Side-Chain Replacements in an Antibody Fv Modelled Against Flavodoxin

A glutamate on a helix of Faecalicoccus flavodoxin stood out in the site studied here, because both chains of the starting antibody Fv reached it. Flavodoxins are small electron carriers that use a flavin cofactor. All structures and binding effects described here were model predictions, and experiments might show otherwise.

Target sequence: MKFVIVYASIHHQNTKKIVDDLCECFPVDSIDLTQDPYPDISSYDRIGLASGIYFGSVHPLIKDFVEKTKFRKDQKCFVITTAGAPFLDFSGFLCRTLKKKGIECCGSFHCRGYDTYAIFGKVGGIAKGHPNVKDIMRARKFLDSLK

Starting Fv: VH: DVQLQESGPSLVKPSQTLSLTCSVTGDSITSNKVSWIRKFPGNRLEYMGYVYDDSLTFYNPSLKSRISITRDTSKNQYYLDLNSVTTEDTATYYCANGPRVYWGQGTLVTVSA VL: DIVLTQSPATLSVTPGNSVSLSCRASQSVRYALHWYQQKSHESPRLLIKAASVLVSGIPSRFSGSGSGTDFTLSINSVETEDFGMYFCQQLVGLTITFGGGTKLEIK

A model of the two together, with the target as the first chain:
């Protein structure tokens, strides 16, 4: 069983913090879509999609990757999202979108991340102090539960 | 490819603060996290902690009351402060990038009166 | 605290032979186990991450296996440049520890 996490992270690198820790603790590769937007994932069995939430949506590179990638029938996806606002959890939405495309989603994870984008920057940001060690440990437990 | 180099004093007196700097250079953009590790006489390694930023920093519990790991991203420098040192803190100190693929050459710090 | 016990403490080998180094954890660390090499007067070098993932640039004669509590670093056809200290490290929870090391030396 080979795992990869493709991710796109901006601002305070909230998503990258999570992905980096998971790759240290699990036999999982990572691909930064901002540097390699069209990676070949055909050799992997489990495909993680990790993104921040911006204007109620995942990163455009994640959307484009999902739209253009041809997945094998036996591949499954999982989702990791970060957002500043506590009610902005689109991880379930992304899993449902994958299901509509015929791709099984085997789990989703969400946590808060420090966000100074747009109007949040005017007030010094929100979710300062996130992701923290507790968020990291939750993400490890999530990944460990997949299969 | 990332290069790291430790700098600071080689001799510190007991009860003082040991302060080290890790300078990071190279064409890799993967390093947001720097770890500090030390090797005692007798080949025992100890993971001291790491820093990403103010929200994500980890310290070894055995050092938590004495250690601070910080950074200055404008200088691409990372700092280790270890308070109230004793002779048992004599070790070679290393900094390493997040995945610990790249390490500095290490700096020997002796704690002696 | 999770204790990592490495065995043997010293392993003597003739170049060209294959060896296996053991690391045992006092409780499960799942896959969160790294292997390092440190030669005399050099910095540690990460060989294997997450039990079995060979780090880029490390020769393919190195491999890692195991999960949970019992882990093995294997060196197929030891070369003279491979002699030195080998350490395992776990990253479970907030407690990060290293093993005591195995010295690989020429027989």
């Amino acid at each position: 069983m080979k795992f990869v996490i493709v991710y796109a992270s901006i601002h305070h690198q909230n998503t990258k913090k999570i992905v980096d820790d998971l790759c240290e603790c699990f036999p999982v590769d990572s691909i930064d879509l901002t540097q390699d937007p069209y990676p070949d994932i055909s050799s992997y069995d489990r495909i993680g999609l990790a993104s921040g939430i911006y204007f109620g949506s995942v990163h455009p590179l994640i959307k484009d990757f999902v739209e253009k990638t041809k997945f094998r029938k036996d591949q499954k996806c999982f989702v990791i999202t970060t957002a500043g606002a506590p009610f902005l959890d689109f991880s379930g939405f992304l899993c449902r979108t994958l299901k509509k495309k015929g791709i099984e989603c085997c789990g989703s994870f969400h946590c808060r991340g420090y966000d100074t984008y747009a109007i949040f920057g005017k007030v010094g940001g929100i979710a300062k102090g996130h992701p923290n060690v507790k968020d990291i440990m939750r993400a490890r437990k999530f990944l460990d539960s997949l299969k | 490819d990332v290069q790291l180099q430790e700098s600071g004093p080689s001799l510190v007196k007991p009860s003082q603060t040991l302060s080290l700097t890790c300078s990071v250079t190279g064409d890799s953009i993967t390093s947001n996290k720097v770890s500090w590790i030390r090797k005692f006489p007798g080949n025992r390694l100890e993971y001291m902690g790491y820093v990403y930023d103010d929200s994500l920093t980890f310290y070894n519990p055995s050092l938590k009351s004495r250690i601070s790991i910080t950074r200055d991203t404008s200088k691409n420098q990372y700092y280790l402060d270890l308070n109230s040192v004793t002779t048992e803190d004599t070790a070679t100190y290393y900094c390493a990038n997040g995945p610990r693929v790249y390490w500095g050459q290490g700096t020997l710090v002796t704690v002696s009166a | 605290d999770i204790v990592l016990t490495q065995s043997p403490a010293t392993l003597s080998v003739t170049p060209g032979n294959s060896v296996s180094l053991s690391c045992r954890a006092s409780q499960s660390v799942r896959y969160a186990l790294h292997w390092y090499q440190q030669k005399s007067h050099e910095s540690p070098r990460l060989l294997i991450k997450a039990a079995s993932v060979l780090v880029s640039g490390i020769p393919s004669r190195f491999s890692g296996s195991g999960s949970g509590t019992d882990f093995t670093l294997s060196i197929n056809s030891v070369e003279t440049e491979d002699f030195g200290m080998y350490f395992c490290q776990q990253l479970v929870g907030l407690t990060i520890t290293f093993g005591g090391g195995t010295k690989l030396e020429i027989k």

Residues were numbered sequentially along each chain rather than by an antibody convention. HC and LC mark the binder's heavy and light chains, and residues with neither label belong to the target. The glutamate, Glu24, formed salt bridges with HC Lys33 and HC Arg100 and lay against LC His34. To one side, HC CDR-H2 covered Lys17, Val133 and Ile136. To the other, the LC loops met Cys25, Phe26, Pro27, Arg140 and Asp144. Each mutant was made from the running best, initially the starting Fv, and compared with it.

1. The binder with HC N32H was predicted to bind the target about as avidly as the running best. HC Asn32, in CDR-H1, had only grazed Lys16, and the histidine made no lasting contact with the target. The exchange of an amide for an imidazole apparently mattered little at so marginal a position. The replacement was not kept.

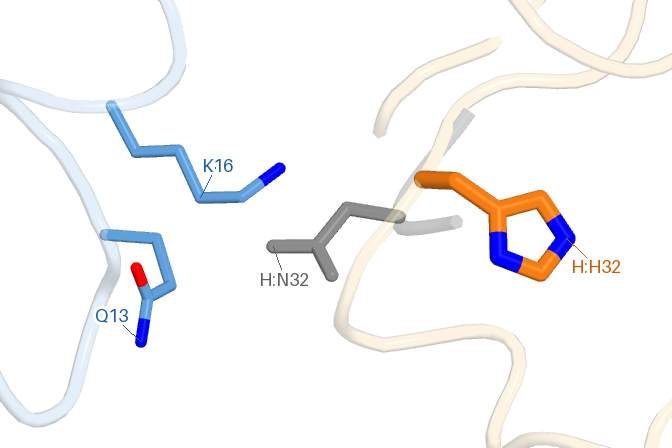
HC N32H is shown near target Gln13 and Lys16, with the old side chain in gray, the new one in orange and the target's residues in blue. Here and below, any dashes link polar atoms that lie close in one sampled model; the text counts only contacts that most of the models share.

2. In the LC Y31W variant, the modelled association with the target was about as strong as in the running best. LC Tyr31, in CDR-L1, rested against Phe26 and Pro27, and tryptophan did the same. Aromatic rings are natural partners for both phenylalanine and proline, but the larger indole found no additional partner, which may explain why its extra surface brought no gain. Tyrosine was retained.

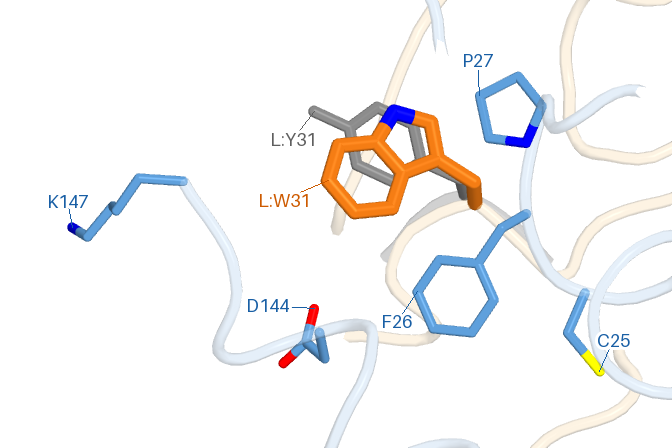
LC Y31W is shown with target Cys25, Phe26, Pro27, Asp144 and Lys147.

3. Taken on its own, LC K49S appeared binding-neutral in the prediction. LC Lys49, a framework residue just before CDR-L2, brushed Cys23, whereas the shorter serine had no persistent contact. The lysine had formed no salt bridge with the target, so its positive charge was probably contributing little. The starting Fv remained the running best.

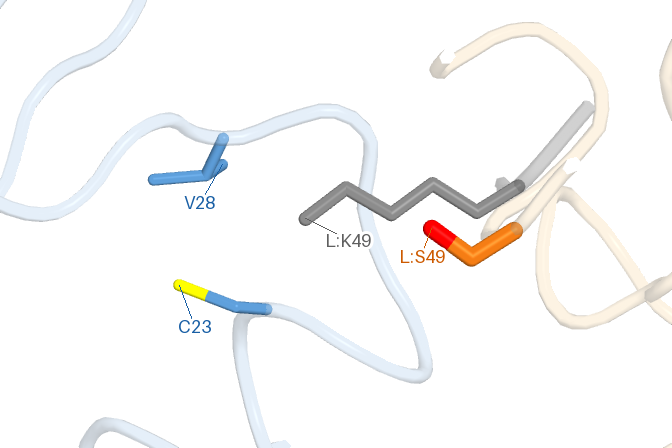
LC K49S is shown with target Cys23 and Val28.

4. With HC S55P+G98L, predicted binding went down sharply. HC Ser55, in CDR-H2, had hydrogen-bonded to Lys17 and lain against Gly129; proline, which has no hydroxyl, kept only the Gly129 contact. In CDR-H3, HC Leu98 just reached Glu24, as the glycine had. A backbone hydrogen bond between LC Ala32 and Cys25 also disappeared. The missing bond to Lys17 may have mattered, as may the strain of adding a proline to one loop and removing a flexible glycine from another. Because the replacements were made together, neither could be blamed alone, and both were dropped.

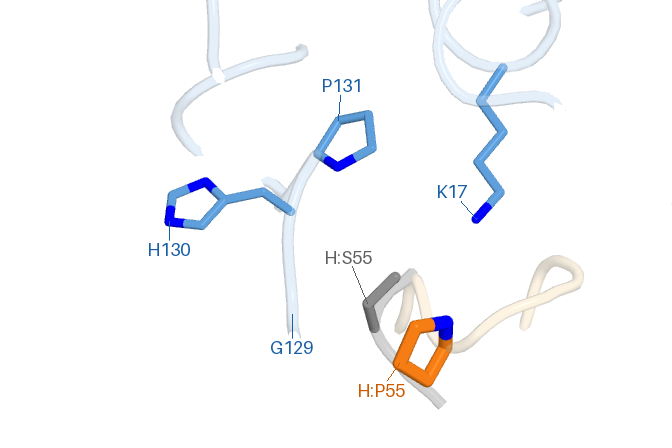
HC S55P is shown with target Lys17, Gly129, His130 and Pro131.

5. HC T30I+V34N was predicted to favor complex formation. Neither CDR-H1 position held a steady contact with the target before or after replacement, but their neighbors gained some. HC Ser31 now lay against Lys16 and made a backbone hydrogen bond to it, and HC Lys33 added a salt bridge with Asp21. Meanwhile, HC Leu56 lost touch with Asn132, and the backbone bond between LC Ala32 and Cys25 was lost. The pair plausibly acted indirectly, by reseating CDR-H1 against the target helix, although their separate contributions were unknown. This mutant became the running best.

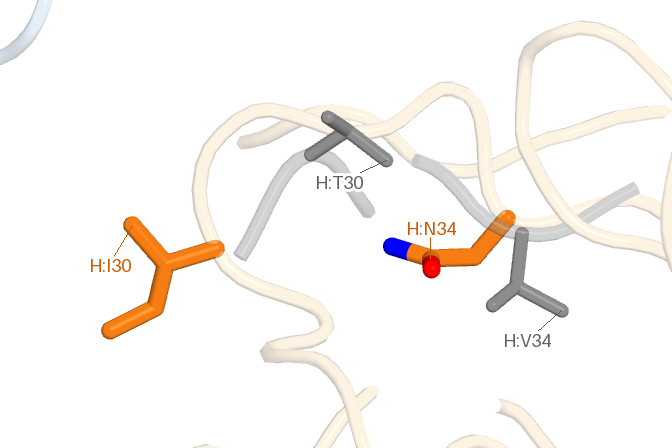
HC T30I+V34N is shown with the old binder laid onto the new pose, and no target residue lies close enough to be drawn.

6. Relative to the running best, LC Y31R+A32R made the computed interaction neither clearly stronger nor weaker. LC Arg31 gave up the tyrosine's packing against Phe26 and Pro27. LC Arg32 kept the alanine's contact with Cys25, reached Phe26 and formed a salt bridge with Asp144, but it also brought its positive charge close to Arg140. Elsewhere, HC Ser55 met His130, HC Leu56 regained Asn132 and LC Lys49 hydrogen-bonded to the Cys23 backbone, while LC His34 lost its packing on Glu24. Gains and losses may have roughly cancelled, and the pair was not carried forward.

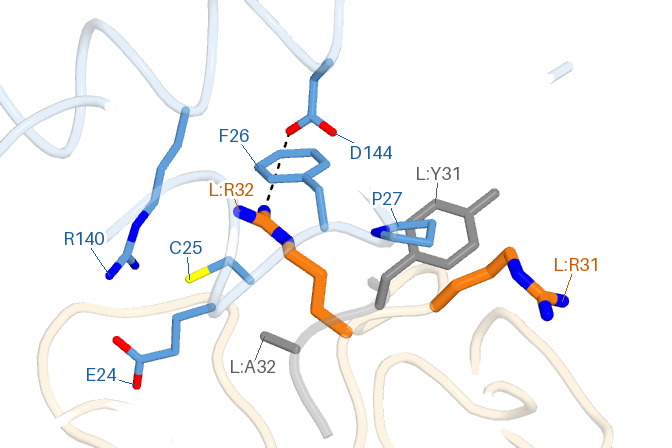
LC Y31R+A32R is shown with target Glu24, Cys25, Phe26, Pro27, Arg140 and Asp144.

7. The binder with LC S52T was expected to hold the target about as avidly as the running best. At this CDR-L2 position, serine and threonine alike made only glancing contact with Pro27. Threonine preserves the hydroxyl and adds a methyl group, which evidently found nothing substantial to pack against. Serine stayed.

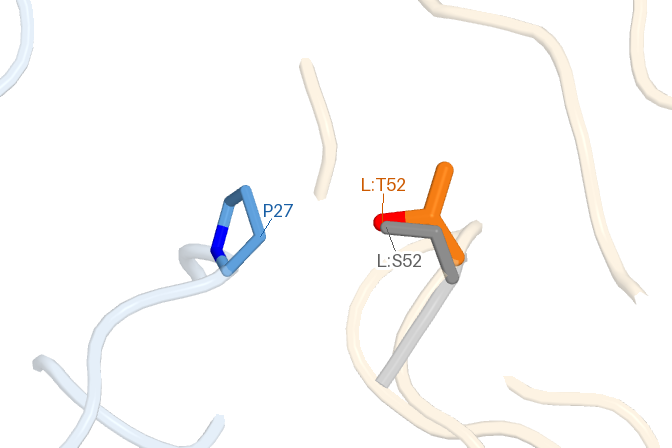
LC S52T is shown beside target Pro27.

8. In the HC S31N variant, predicted binding was about as strong as in the running best. HC Ser31 had touched Gln13 and Lys16, with a backbone hydrogen bond to the latter, whereas asparagine kept only the Gln13 contact. On the other chain, LC Leu91 recovered a backbone hydrogen bond to Arg140 that had been present in the starting Fv. Either these changes offset each other or neither carried much weight. The replacement was set aside.

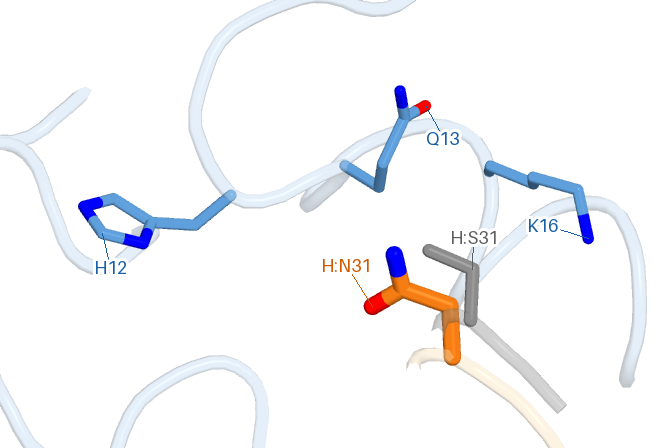
HC S31N is shown with target His12, Gln13 and Lys16.

9. Taken on its own, LC A50G appeared to disfavor binding in the model. The methyl group of LC Ala50, in CDR-L2, had fitted against Phe26 and Pro27, and glycine was left with a faint contact to Pro27. Packing was also lost between LC Ala32 and Cys25, LC His34 and Glu24, and HC Ser31 and Gln13, although HC Leu56 gained Asn132 and HC Arg100 packed against Glu24. The result suggested that even a single methyl group helped to seat the LC on this nonpolar patch. Alanine was retained.

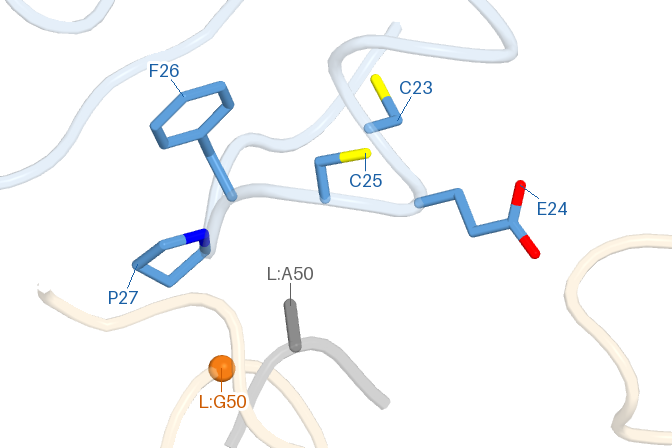
LC A50G is shown with target Cys23, Glu24, Cys25, Phe26 and Pro27.

10. With LC V92A, predicted binding went up. Valine and alanine at this CDR-L3 position both made only fleeting contact with Arg140, but the adjacent LC Leu91 regained its backbone hydrogen bond to that residue. Removing a β-branched side chain may have let the loop settle into a better geometry. The same bond had returned in mutant 8 without a net gain, however, so it may not have been the whole explanation. This mutant, carrying LC V92A together with HC T30I+V34N, became the running best.

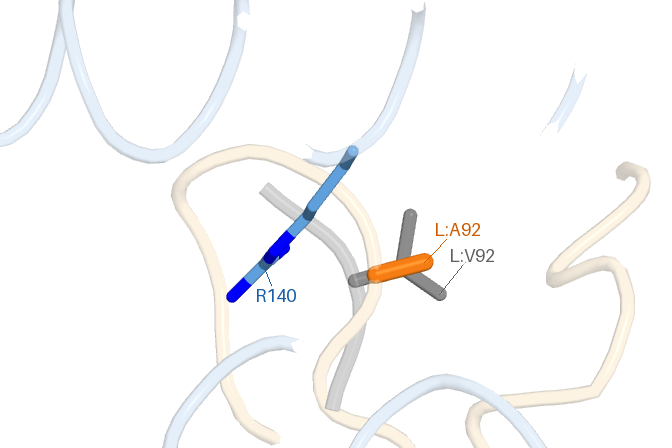
LC V92A is shown beside target Arg140.

11. LC L91P was predicted to disfavor complex formation. LC Leu91, in CDR-L3, had packed against Glu24 and Cys25 while its backbone hydrogen-bonded to Arg140. Proline kept only the Glu24 contact. Its ring has less reach than a leucine side chain and restricts the backbone, which could account for the loss of both the Cys25 packing and the hydrogen bond. The replacement was discarded.

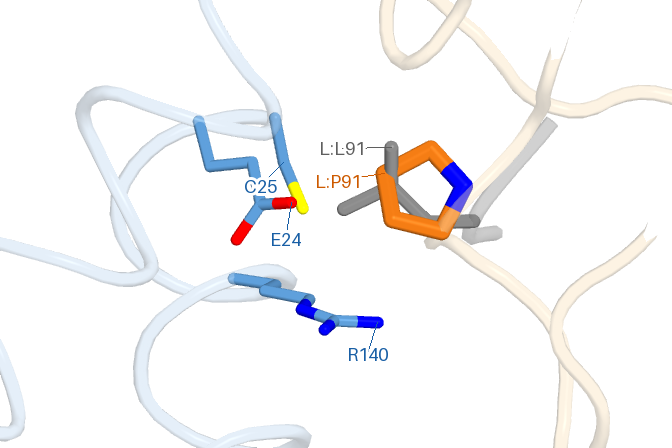
LC L91P is shown with target Glu24, Cys25 and Arg140.

12. Relative to the running best, LC L91I left the modelled interaction essentially unchanged. Isoleucine reproduced leucine's packing against Glu24 and Cys25 and preserved the backbone bond to Arg140. Read alongside the proline mutant, this suggested that the position called for a sizeable aliphatic side chain on an unconstrained backbone, while the exact branching mattered little. Leucine was kept.

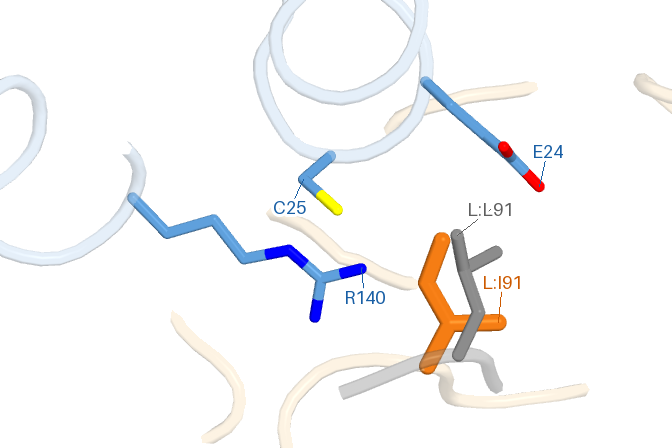
LC L91I is shown with target Glu24, Cys25 and Arg140.

13. The binder with HC F58Y was predicted to engage the target about as avidly as the running best. Neither aromatic residue at this CDR-H2 position made a sustained contact, so the added hydroxyl had no partner on the target. LC Arg30 lost its packing against Asp144, though not its salt bridge, with no evident cost. The running best was unchanged.

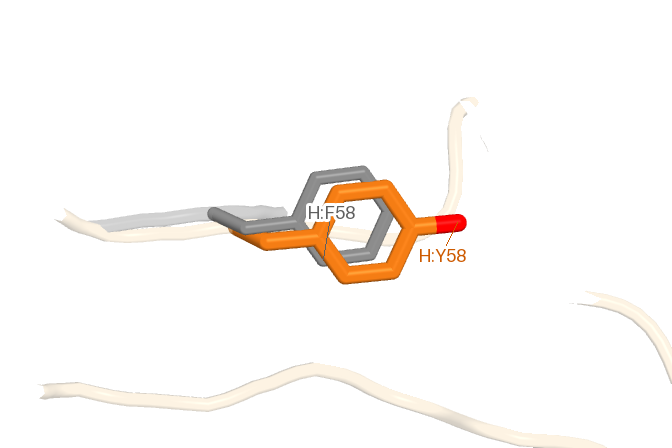
HC F58Y is shown, with no target residue near enough to be drawn.

14. In the HC Y52G variant, the computed association was weaker than in the running best. The ring of HC Tyr52, in CDR-H2, had lain against Lys17, whose methylene chain offers a useful nonpolar surface despite its charged tip. Glycine made no stable contact. HC Asp53 gained packing against Lys17, but HC Ser31 lost its hold on Gln13 and Lys16, including the backbone hydrogen bond. The tyrosine therefore seemed both to cover the lysine and to support the placement of CDR-H1, and it was retained.

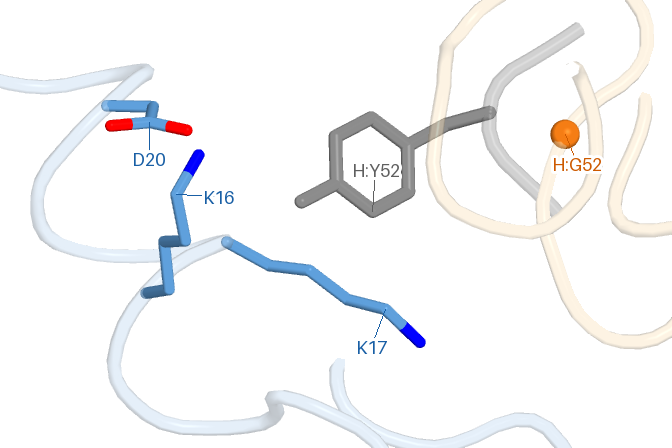
HC Y52G is shown with target Lys16, Lys17 and Asp20.

15. Taken on its own, HC L56V appeared to weaken predicted binding. HC Leu56, in CDR-H2, had nestled among Lys17, Val133 and Ile136. Valine lost these contacts and merely skimmed Pro131, and the hydrogen bond from HC Ser55 to Lys17 vanished as well. Valine is also hydrophobic, but it is one carbon shorter and branches nearer the backbone, so it probably could not reach into this recess. Leucine stayed.

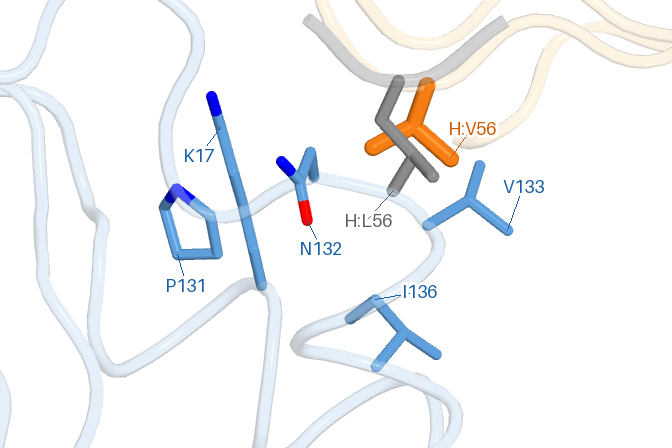
HC L56V is shown with target Lys17, Pro131, Asn132, Val133 and Ile136.

16. With HC S31N, now made in the background containing LC V92A, predicted binding stayed put. Asparagine again kept the contact with Gln13 and gave up the serine's packing and backbone hydrogen bond to Lys16. This time no contact was gained elsewhere, which suggested that the Lys16 contacts were dispensable and were unlikely to explain the gain in mutant 5 by themselves. The replacement was not kept.

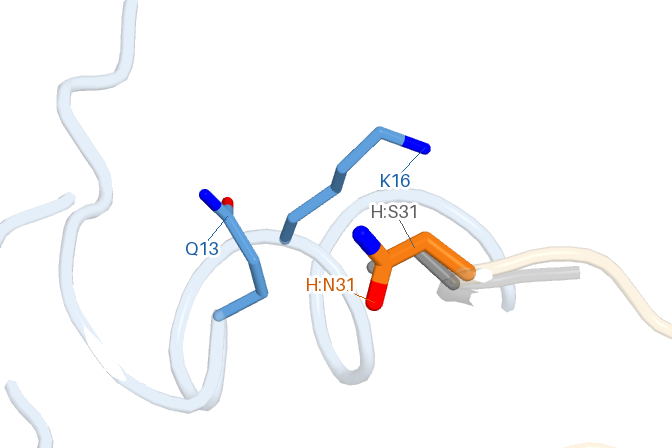
HC S31N is shown with target Gln13 and Lys16.

The best design overall was mutant 10, which combined HC T30I+V34N with LC V92A. It was predicted to bind better than the starting Fv, and its interface was modelled with confidence.

Final Fv: VH: DVQLQESGPSLVKPSQTLSLTCSVTGDSIISNKNSWIRKFPGNRLEYMGYVYDDSLTFYNPSLKSRISITRDTSKNQYYLDLNSVTTEDTATYYCANGPRVYWGQGTLVTVSA VL: DIVLTQSPATLSVTPGNSVSLSCRASQSVRYALHWYQQKSHESPRLLIKAASVLVSGIPSRFSGSGSGTDFTLSINSVETEDFGMYFCQQLAGLTITFGGGTKLEIK

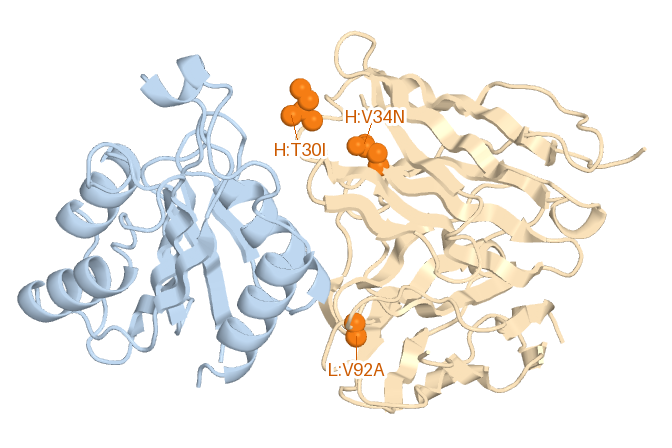
The whole final complex is shown with the target in pale blue, the binder in pale orange and the side chains that differ from the start as orange spheres.

Against this target, the predictions favored a binder that surrounded Lys17 with an aromatic ring at HC 52 and a long aliphatic side chain at HC 56, the latter also reaching Val133 and Ile136. HC Asp53 and HC Ser55 supplied the lysine's polar partners. The surface from Glu24 to Pro27 suited leucine or isoleucine at LC 91 and the methyl group of alanine at LC 50; tyrosine and tryptophan served equally at LC 31. Positive charges met the acidic residues, with HC Lys33 at Asp21 and Glu24, HC Arg100 at Glu24 and LC Arg30 at Asp144, although these positions were never varied and Arg140 presented a like charge nearby.

The predictions disfavored glycine at HC 52 or LC 50, valine at HC 56, proline at LC 91 and, most strongly, the combination HC S55P+G98L. The gains came from the pairing of isoleucine at HC 30 with asparagine at HC 34, and from alanine at LC 92, all positions with little or no direct contact. The models thus favored preserving the side chains that packed against the target while adjusting neighbors that might help to position them.